# Mutating a nanobody against a rosid WD40-repeat protein

The target is a rosid protein of the WD40-repeat-containing domain superfamily, or possibly one domain of it.

Target sequence: MRRGRDVLTQKDGRDPSHSGLKWSTKGKVENLAWDPHSEHSFVASLKDGTVKSFDIRAADLSPSFTFHANDGEVSSISYNIHAPNLLAMGSADESVKLWDLSNNQPSWIARHLPNAGIVFSVSFSADCPFLLDVGGSEGKLKVWDTLSDTGVSRRYGSNRP

Starting nanobody, numbered sequentially rather than by an antibody scheme: QVQLVESGGGLVRTGGSLRLSCAASGSISSKDIFKWYRQAPGLQREWIATIADGGRTAYASSVEGRFTGSRENEETVYLYLNNLEPEDTAVYYCEVWLLRTGETYWGQGTQVTVSS

Co-folded model of the target and the binder:
Amino acid sequence: MRRGRDVLTQKDGRDPSHSGLKWSTKGKVENLAWDPHSEHSFVASLKDGTVKSFDIRAADLSPSFTFHANDGEVSSISYNIHAPNLLAMGSADESVKLWDLSNNQPSWIARHLPNAGIVFSVSFSADCPFLLDVGGSEGKLKVWDTLSDTGVSRRYGSNRP
Amino acid sequence: QVQLVESGGGLVRTGGSLRLSCAASGSISSKDIFKWYRQAPGLQREWIATIADGGRTAYASSVEGRFTGSRENEETVYLYLNNLEPEDTAVYYCEVWLLRTGETYWGQGTQVTVSS
């Protein structure tokens, strides 16, 4: 975690034209994740539960969008590798939330209580589409099949039972 | 083409146990995802379990701790139903999602009836 920072700095080691970029977050950054479907985009989650998206090509280095994702600290974030714009986040309130970030217009999809205690870690599986691994204070790995949620399956599922 | 056949359903008393089987015919990869659903009379079909590669399983909260899914091989999965209650009475369906093609296939279902 980066306490007290309201600016992100990143250097692109594969782009010799840059030696440091500075993005204003206006808040303490807790997590950062690159969009696996856009090499130029990342999200940062802040201590207050705000999430900001950035595109490193933007001239003014301001967020592409900002939204209030959680009432408190987001402990972990993970992009879905298979479905564009699908973001999972874990919370100390013991829940996992899913957001659709399409068109820079974030939409809340789902909130799930995995019975894992305080959620420390969420990770979408590369091998098993839409399965989310959840690590929490109760010590057991939990798996959530996010396609079991109707809101997820309507947006991303290819089938109906 | 893939065909699925569920079996192992029947009549059982409250507290009893059953093992359901789902056997696929056709070309199935270890990476393809099997799921179990159930449909009680007058209700919508309900997802209850997912069985994926690497021993990954996920369960609906209504059955977690009582039901266990496992995969014997690429073509066969089981669902162990323990501590059954009358509310578990339903037709149980197996689904496979072929990740290479995006296609899904369903079995015809097997009836489970739990008597008080």

Every structure and effect described here comes from a prediction model, and no binding has been measured.

## 1. Ala52

The starting nanobody is the first reference, and its Ala52, in CDR2, rests against target Cys128. What does tyrosine in place of Ala52 do?

The result is a large predicted loss. The mutant has no reliable pose, which suggests that a site suited to a methyl group cannot hold an aromatic ring.

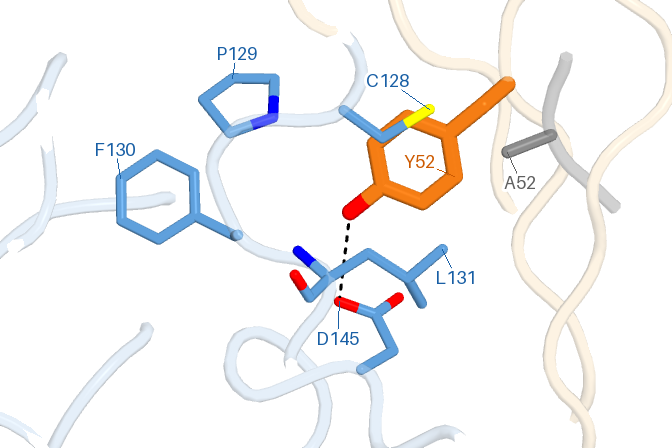
Tyrosine (orange) in place of Ala52 (gray), with target residues including Cys128, Pro129 and Leu131 in blue. In every panel, a dashed line is a polar contact in that particular model; the description keeps to bonds found in a majority of the models.

## 2. Lys31

In CDR1, Lys31 grazes target Asp127. How does glycine in place of Lys31 fare?

It comes out far behind in the prediction, with no convincing placement on the target. Glycine removes a positive charge near an acid and makes the loop more flexible, and either could matter.

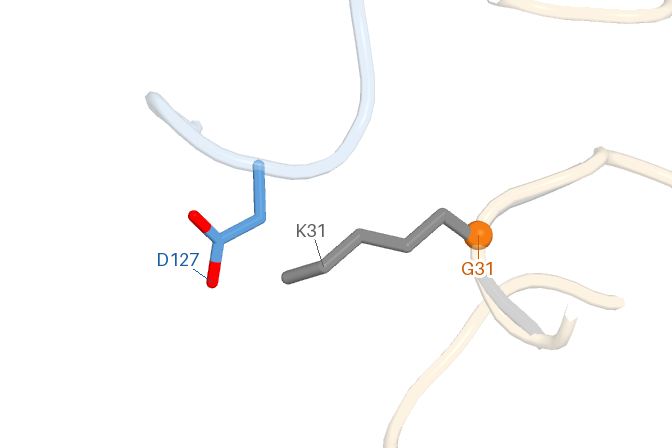
Glycine in place of Lys31, overlaid on the reference pose beside target Asp127.

## 3. Asp53 and Gly102

Asp53 in CDR2 brushes target Cys128, while Gly102 in CDR3 has no lasting contact. What follows from threonine in place of Asp53 and tyrosine in place of Gly102?

The prediction is essentially unchanged, and neither mutation is kept. Thr53 still brushes Cys128, and Tyr102 only just reaches target Ser158. Both may be neutral here, or their effects may cancel.

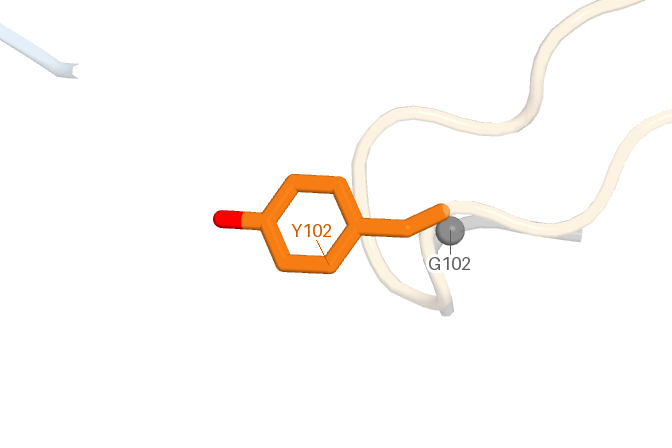
Tyrosine in place of Gly102, with no target residue near enough to draw.

## 4. Ser30 and Thr104

Neither Ser30 in CDR1 nor Thr104 in CDR3 consistently touches the target. What happens with arginine in place of Ser30 and serine in place of Thr104?

The pair gives a predicted gain and becomes the reference. Arg30 finds no regular partner, but Ser104 hydrogen-bonds to target Arg160. That bond is a plausible cause, although neither mutation is tested alone.

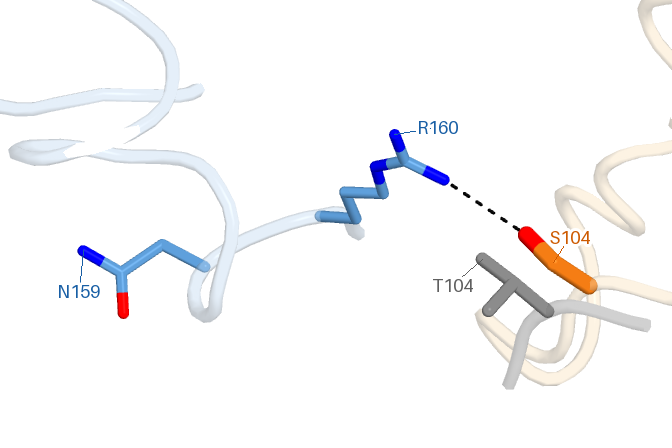
Serine in place of Thr104, with target Asn159 and Arg160.

## 5. Asp53

In the new reference, Asp53 still lightly touches target Cys128. What does threonine in place of Asp53 do on its own?

This mutant falls far behind in the prediction. Thr53 keeps the light contact, and the binder's Gly102 backbone gains a hydrogen bond to target Ser158. Target Arg160, however, loses its salt bridge with binder Glu95, along with its close approach to the like-charged binder Lys35. The broken bridge may outweigh both the new bond and the relief from repulsion.

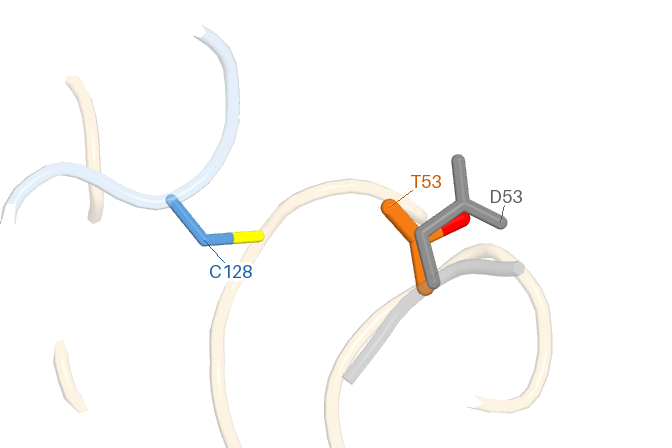
Threonine in place of Asp53, beside target Cys128.

## 6. Arg30 and Lys31

The reference's Arg30 has no regular partner, while its Lys31 now forms a salt bridge with target Asp127. What comes of serine in place of Arg30 and leucine in place of Lys31?

A large predicted loss follows, and no trustworthy pose emerges. CDR1 gives up two positive charges, and leucine cannot pair with Asp127. That may explain the loss, but each mutation's share is unknown.

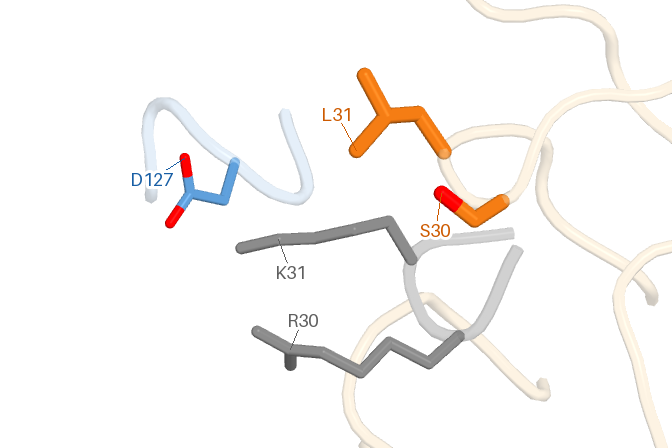
Serine in place of Arg30 and leucine in place of Lys31, with target Asp127.

## 7. Asp53 and Thr57

In CDR2, Asp53 and Thr57 make glancing contact with target Cys128 and Val143, respectively. How do asparagine in place of Asp53 and alanine in place of Thr57 compare with the reference?

They come out far behind in the prediction. Asn53 hydrogen-bonds to target Asp127 and Ala57 still grazes Val143, but binder Glu95 loses its bridge to target Arg160, and binder Trp97 its packing against target Pro129. The new bond apparently cannot make up for these more distant losses.

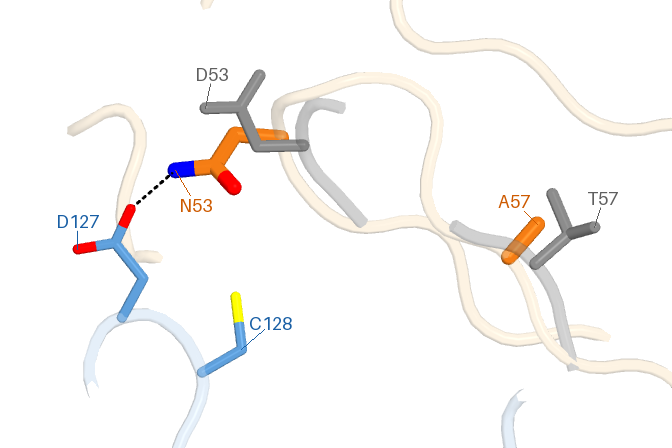
Asparagine in place of Asp53 and alanine in place of Thr57, with target Asp127 and Cys128.

## 8. Arg56 and Leu99

Arg56 in CDR2 lies against target Leu131 and forms a salt bridge with target Asp133, while Leu99 in CDR3 rests on target Pro129. What about tyrosine in place of Arg56 and phenylalanine in place of Leu99?

The predicted loss is large, and the mutant cannot be placed with confidence. The missing charge at 56, the bulkier side chain at 99, or both could be responsible.

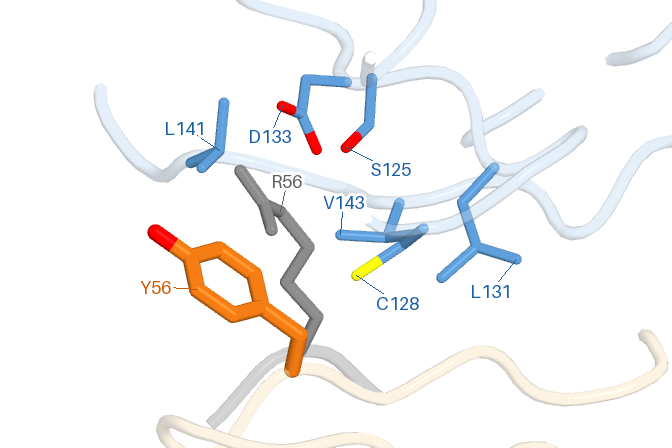
Tyrosine in place of Arg56, overlaid on the reference pose near target Leu131, Asp133 and Val143.

## 9. Ile33

Ile33 in CDR1 sits against target Cys128. Does leucine in place of Ile33 make a difference?

It does, bringing a predicted loss. Leu33 holds no lasting contact, and although binder Arg56 gains a salt bridge to target Asp127, target Arg160 parts from binder Glu95 and Lys35. Leucine and isoleucine are the same size, so the position of the branch probably matters.

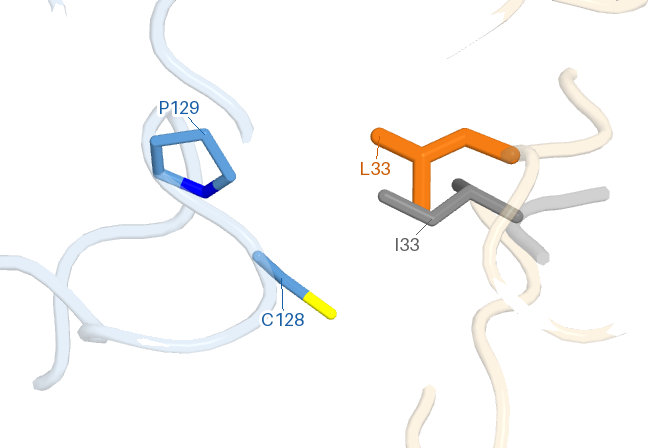
Leucine in place of Ile33, with target Cys128 and Pro129.

## 10. Lys31

Binder Lys31 pairs with the charge of target Asp127. Where does histidine in place of Lys31 leave the design?

It ends up behind in the prediction. His31 has no steady partner, probably because histidine is shorter than lysine and mostly uncharged at neutral pH.

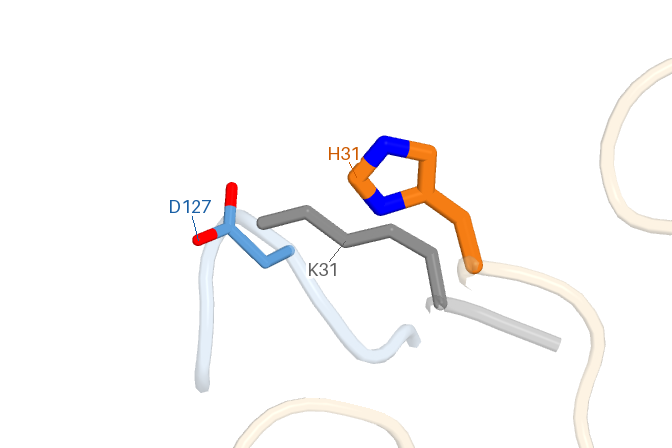
Histidine in place of Lys31, with target Asp127.

## 11. Arg56

Binder Arg56 combines packing against target Leu131 with a salt bridge to target Asp133. What does tyrosine in place of Arg56 do when Leu99 is left alone?

It causes a large predicted loss, again without a reliable pose, so this mutation does harm even without Phe99. Arginine offers both a greasy stem and a charged tip, and a neutral ring seems unable to fill both roles.

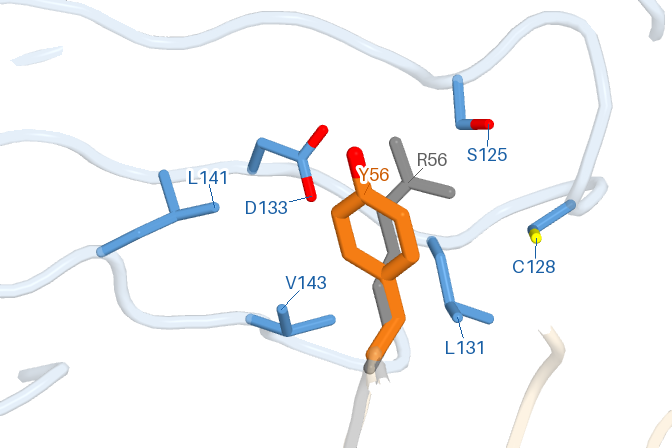
Tyrosine in place of Arg56, superimposed on the reference pose with target Cys128, Leu131 and Asp133.

## 12. Lys31 and Asp53

Binder Lys31 bridges to target Asp127, and binder Asp53 skims target Cys128. What is the effect of aspartate in place of Lys31 and serine in place of Asp53?

The mutant lands far behind in the prediction, its placement uncertain. Asp31 would put a negative charge near Asp127, likely turning attraction into repulsion, though Ser53 may contribute too.

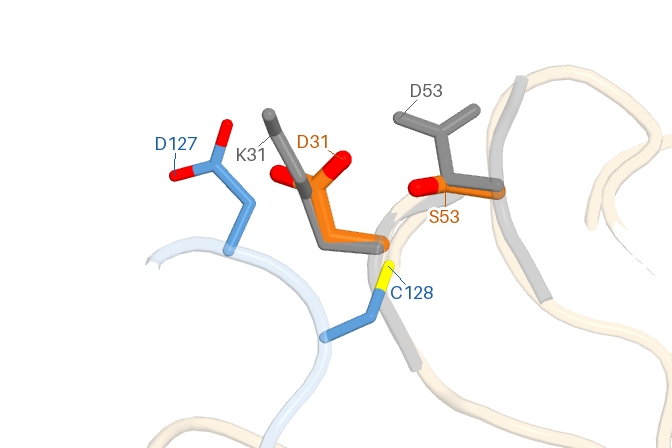
Aspartate in place of Lys31 and serine in place of Asp53, overlaid on the reference pose with target Asp127 and Cys128.

## 13. Arg30 and Asp53

Binder Arg30 makes no consistent contact, and binder Asp53 only a faint one with target Cys128. How do serine in place of Arg30 and arginine in place of Asp53 fare?

Together they produce a large predicted loss. Ser30 has no steady partner, while Arg53 lies against target Asp127 and forms a salt bridge with it. These contacts look favorable and do not explain the result.

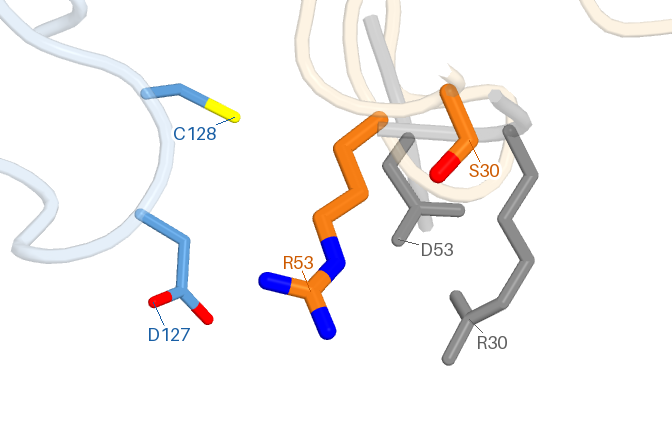
Serine in place of Arg30 and arginine in place of Asp53, with target Asp127 and Cys128.

## 14. Thr57

Binder Thr57 just reaches target Val143. What happens with phenylalanine in place of Thr57?

This mutant comes out ahead in the prediction and becomes the reference, retaining Arg30 and Ser104. Phe57 itself only grazes Val143, but its neighbor Arg56 now packs against target Cys128. The benefit may therefore be indirect, arising from how CDR2 sits.

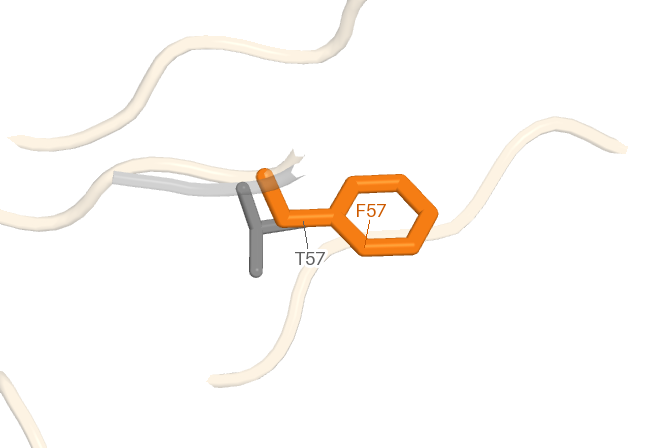
Phenylalanine in place of Thr57, with no target residue close enough to show.

## 15. Ala58

Next along CDR2, Ala58 nestles against target Val143. What does tryptophan in place of Ala58 bring?

It brings a large predicted loss and no dependable pose. Alanine already reaches the target, so there is probably no room for an indole ring.

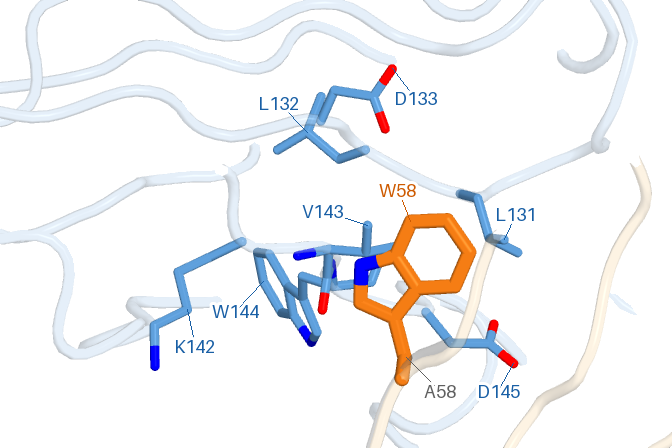
Tryptophan in place of Ala58, overlaid on the reference pose near target Lys142, Val143, Trp144 and Asp145.

## 16. Lys31 and Leu98

Binder Lys31 still pairs with target Asp127, while Leu98 in CDR3 has no regular contact. What results from asparagine in place of Lys31 and tyrosine in place of Leu98?

The mutant comes out behind in the prediction and adopts a different pose. Asn31 brushes target Leu32, and Tyr98 finds no lasting partner. Losing the salt bridge may let the nanobody shift, although a role for Tyr98 cannot be excluded.

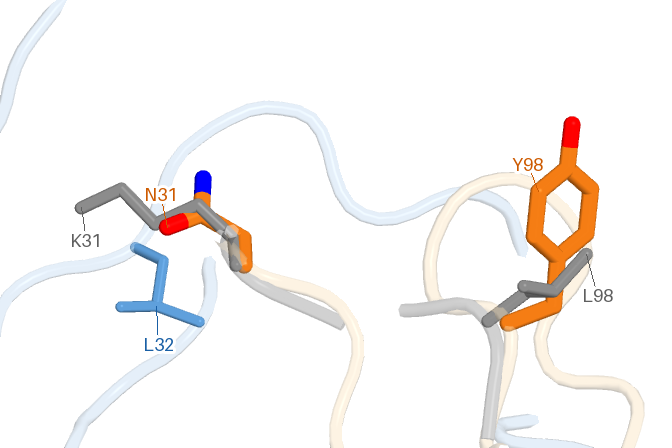
Asparagine in place of Lys31 and tyrosine in place of Leu98, with the reference laid onto the new pose near target Leu32.

## 17. Ile33

Binder Ile33 continues to rest on target Cys128. How does leucine in place of Ile33 fare now that Phe57 is present?

This time the predicted loss is large. Leu33 scarcely reaches Cys128, and binder Ala52 and Arg56 both stop packing against that residue. Arg56 also loses its packing with target Val143, while gaining a hydrogen bond to target Ser125. Isoleucine's shape seems to support the surrounding contacts as well as its own.

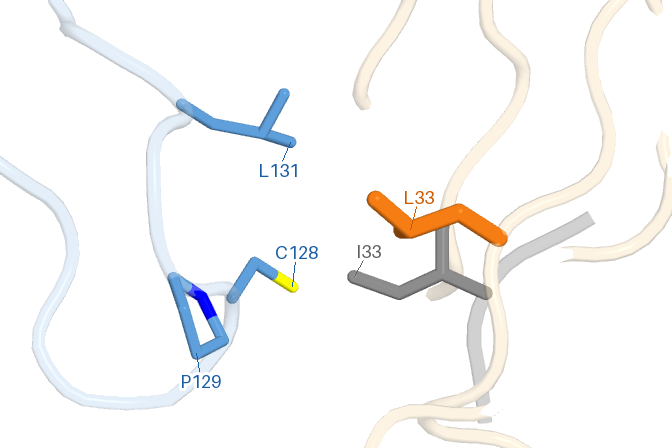
Leucine in place of Ile33, with target Cys128, Pro129 and Leu131.

## 18. Leu99

Binder Leu99 leans on target Pro129. What changes with tyrosine in place of Leu99?

The mutant drops far behind in the prediction. Tyr99 keeps the proline contact, but binder Trp97 no longer packs against target Leu147, suggesting that the larger ring disturbs the fit of CDR3.

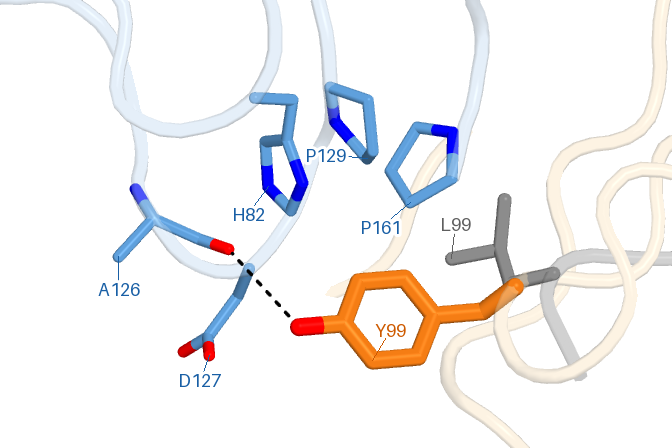
Tyrosine in place of Leu99, with target residues including His82, Pro129 and Pro161.

## What this target wants

The best design is mutant 14, with arginine in place of Ser30, phenylalanine in place of Thr57 and serine in place of Thr104. It shows a large predicted gain over the starting nanobody, and its interface is modelled with moderate confidence.

Final sequence: QVQLVESGGGLVRTGGSLRLSCAASGSISRKDIFKWYRQAPGLQREWIATIADGGRFAYASSVEGRFTGSRENEETVYLYLNNLEPEDTAVYYCEVWLLRTGESYWGQGTQVTVSS

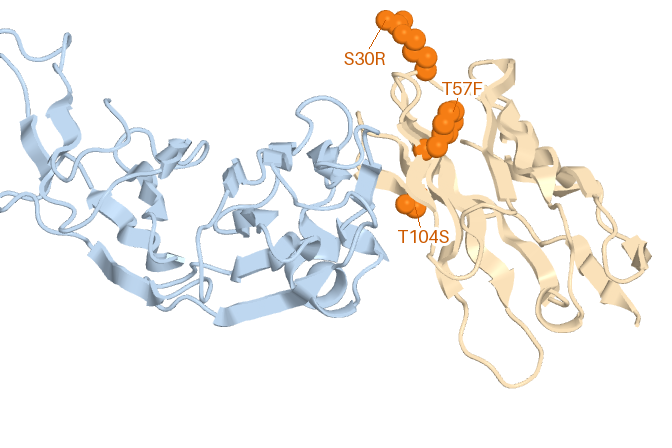
The final complex, with the target in pale blue, the binder in pale orange and the side chains changed from the start as orange spheres.

The predictions favor a closely fitted, largely nonpolar center. Binder Ile33 and Ala52 meet target Cys128, and binder Ala58 meets target Val143. In CDR3, Trp97 covers target Pro129, Phe130 and Leu147, with Leu99 sharing the proline, while framework Trp47 lies against target Asp145 and Ser148. Among the residues tried, the preference is for isoleucine at 33, small side chains at 52 and 58, and leucine at 99.

They also favor complementary charges. Binder Lys31, Lys35 and Arg56 pair with target Asp127, Asp145 and Asp133, respectively, and binder Thr50 adds a hydrogen bond to Asp145. Binder Glu64 and Glu95 pair with target Lys142 and Arg160. Of these positions only 31 and 56 are mutated, and both appear to need a long, positive side chain.

The predicted gains come from positions that start with little or no contact, and they support keeping Phe57 and the pair of Arg30 and Ser104. Light contact does not guarantee freedom, however, since no mutant that replaces Asp53 comes out ahead. The predictions argue against aromatic rings at 52, 56, 58 and 99, against leucine at 33, and against giving up the positive charge at 31.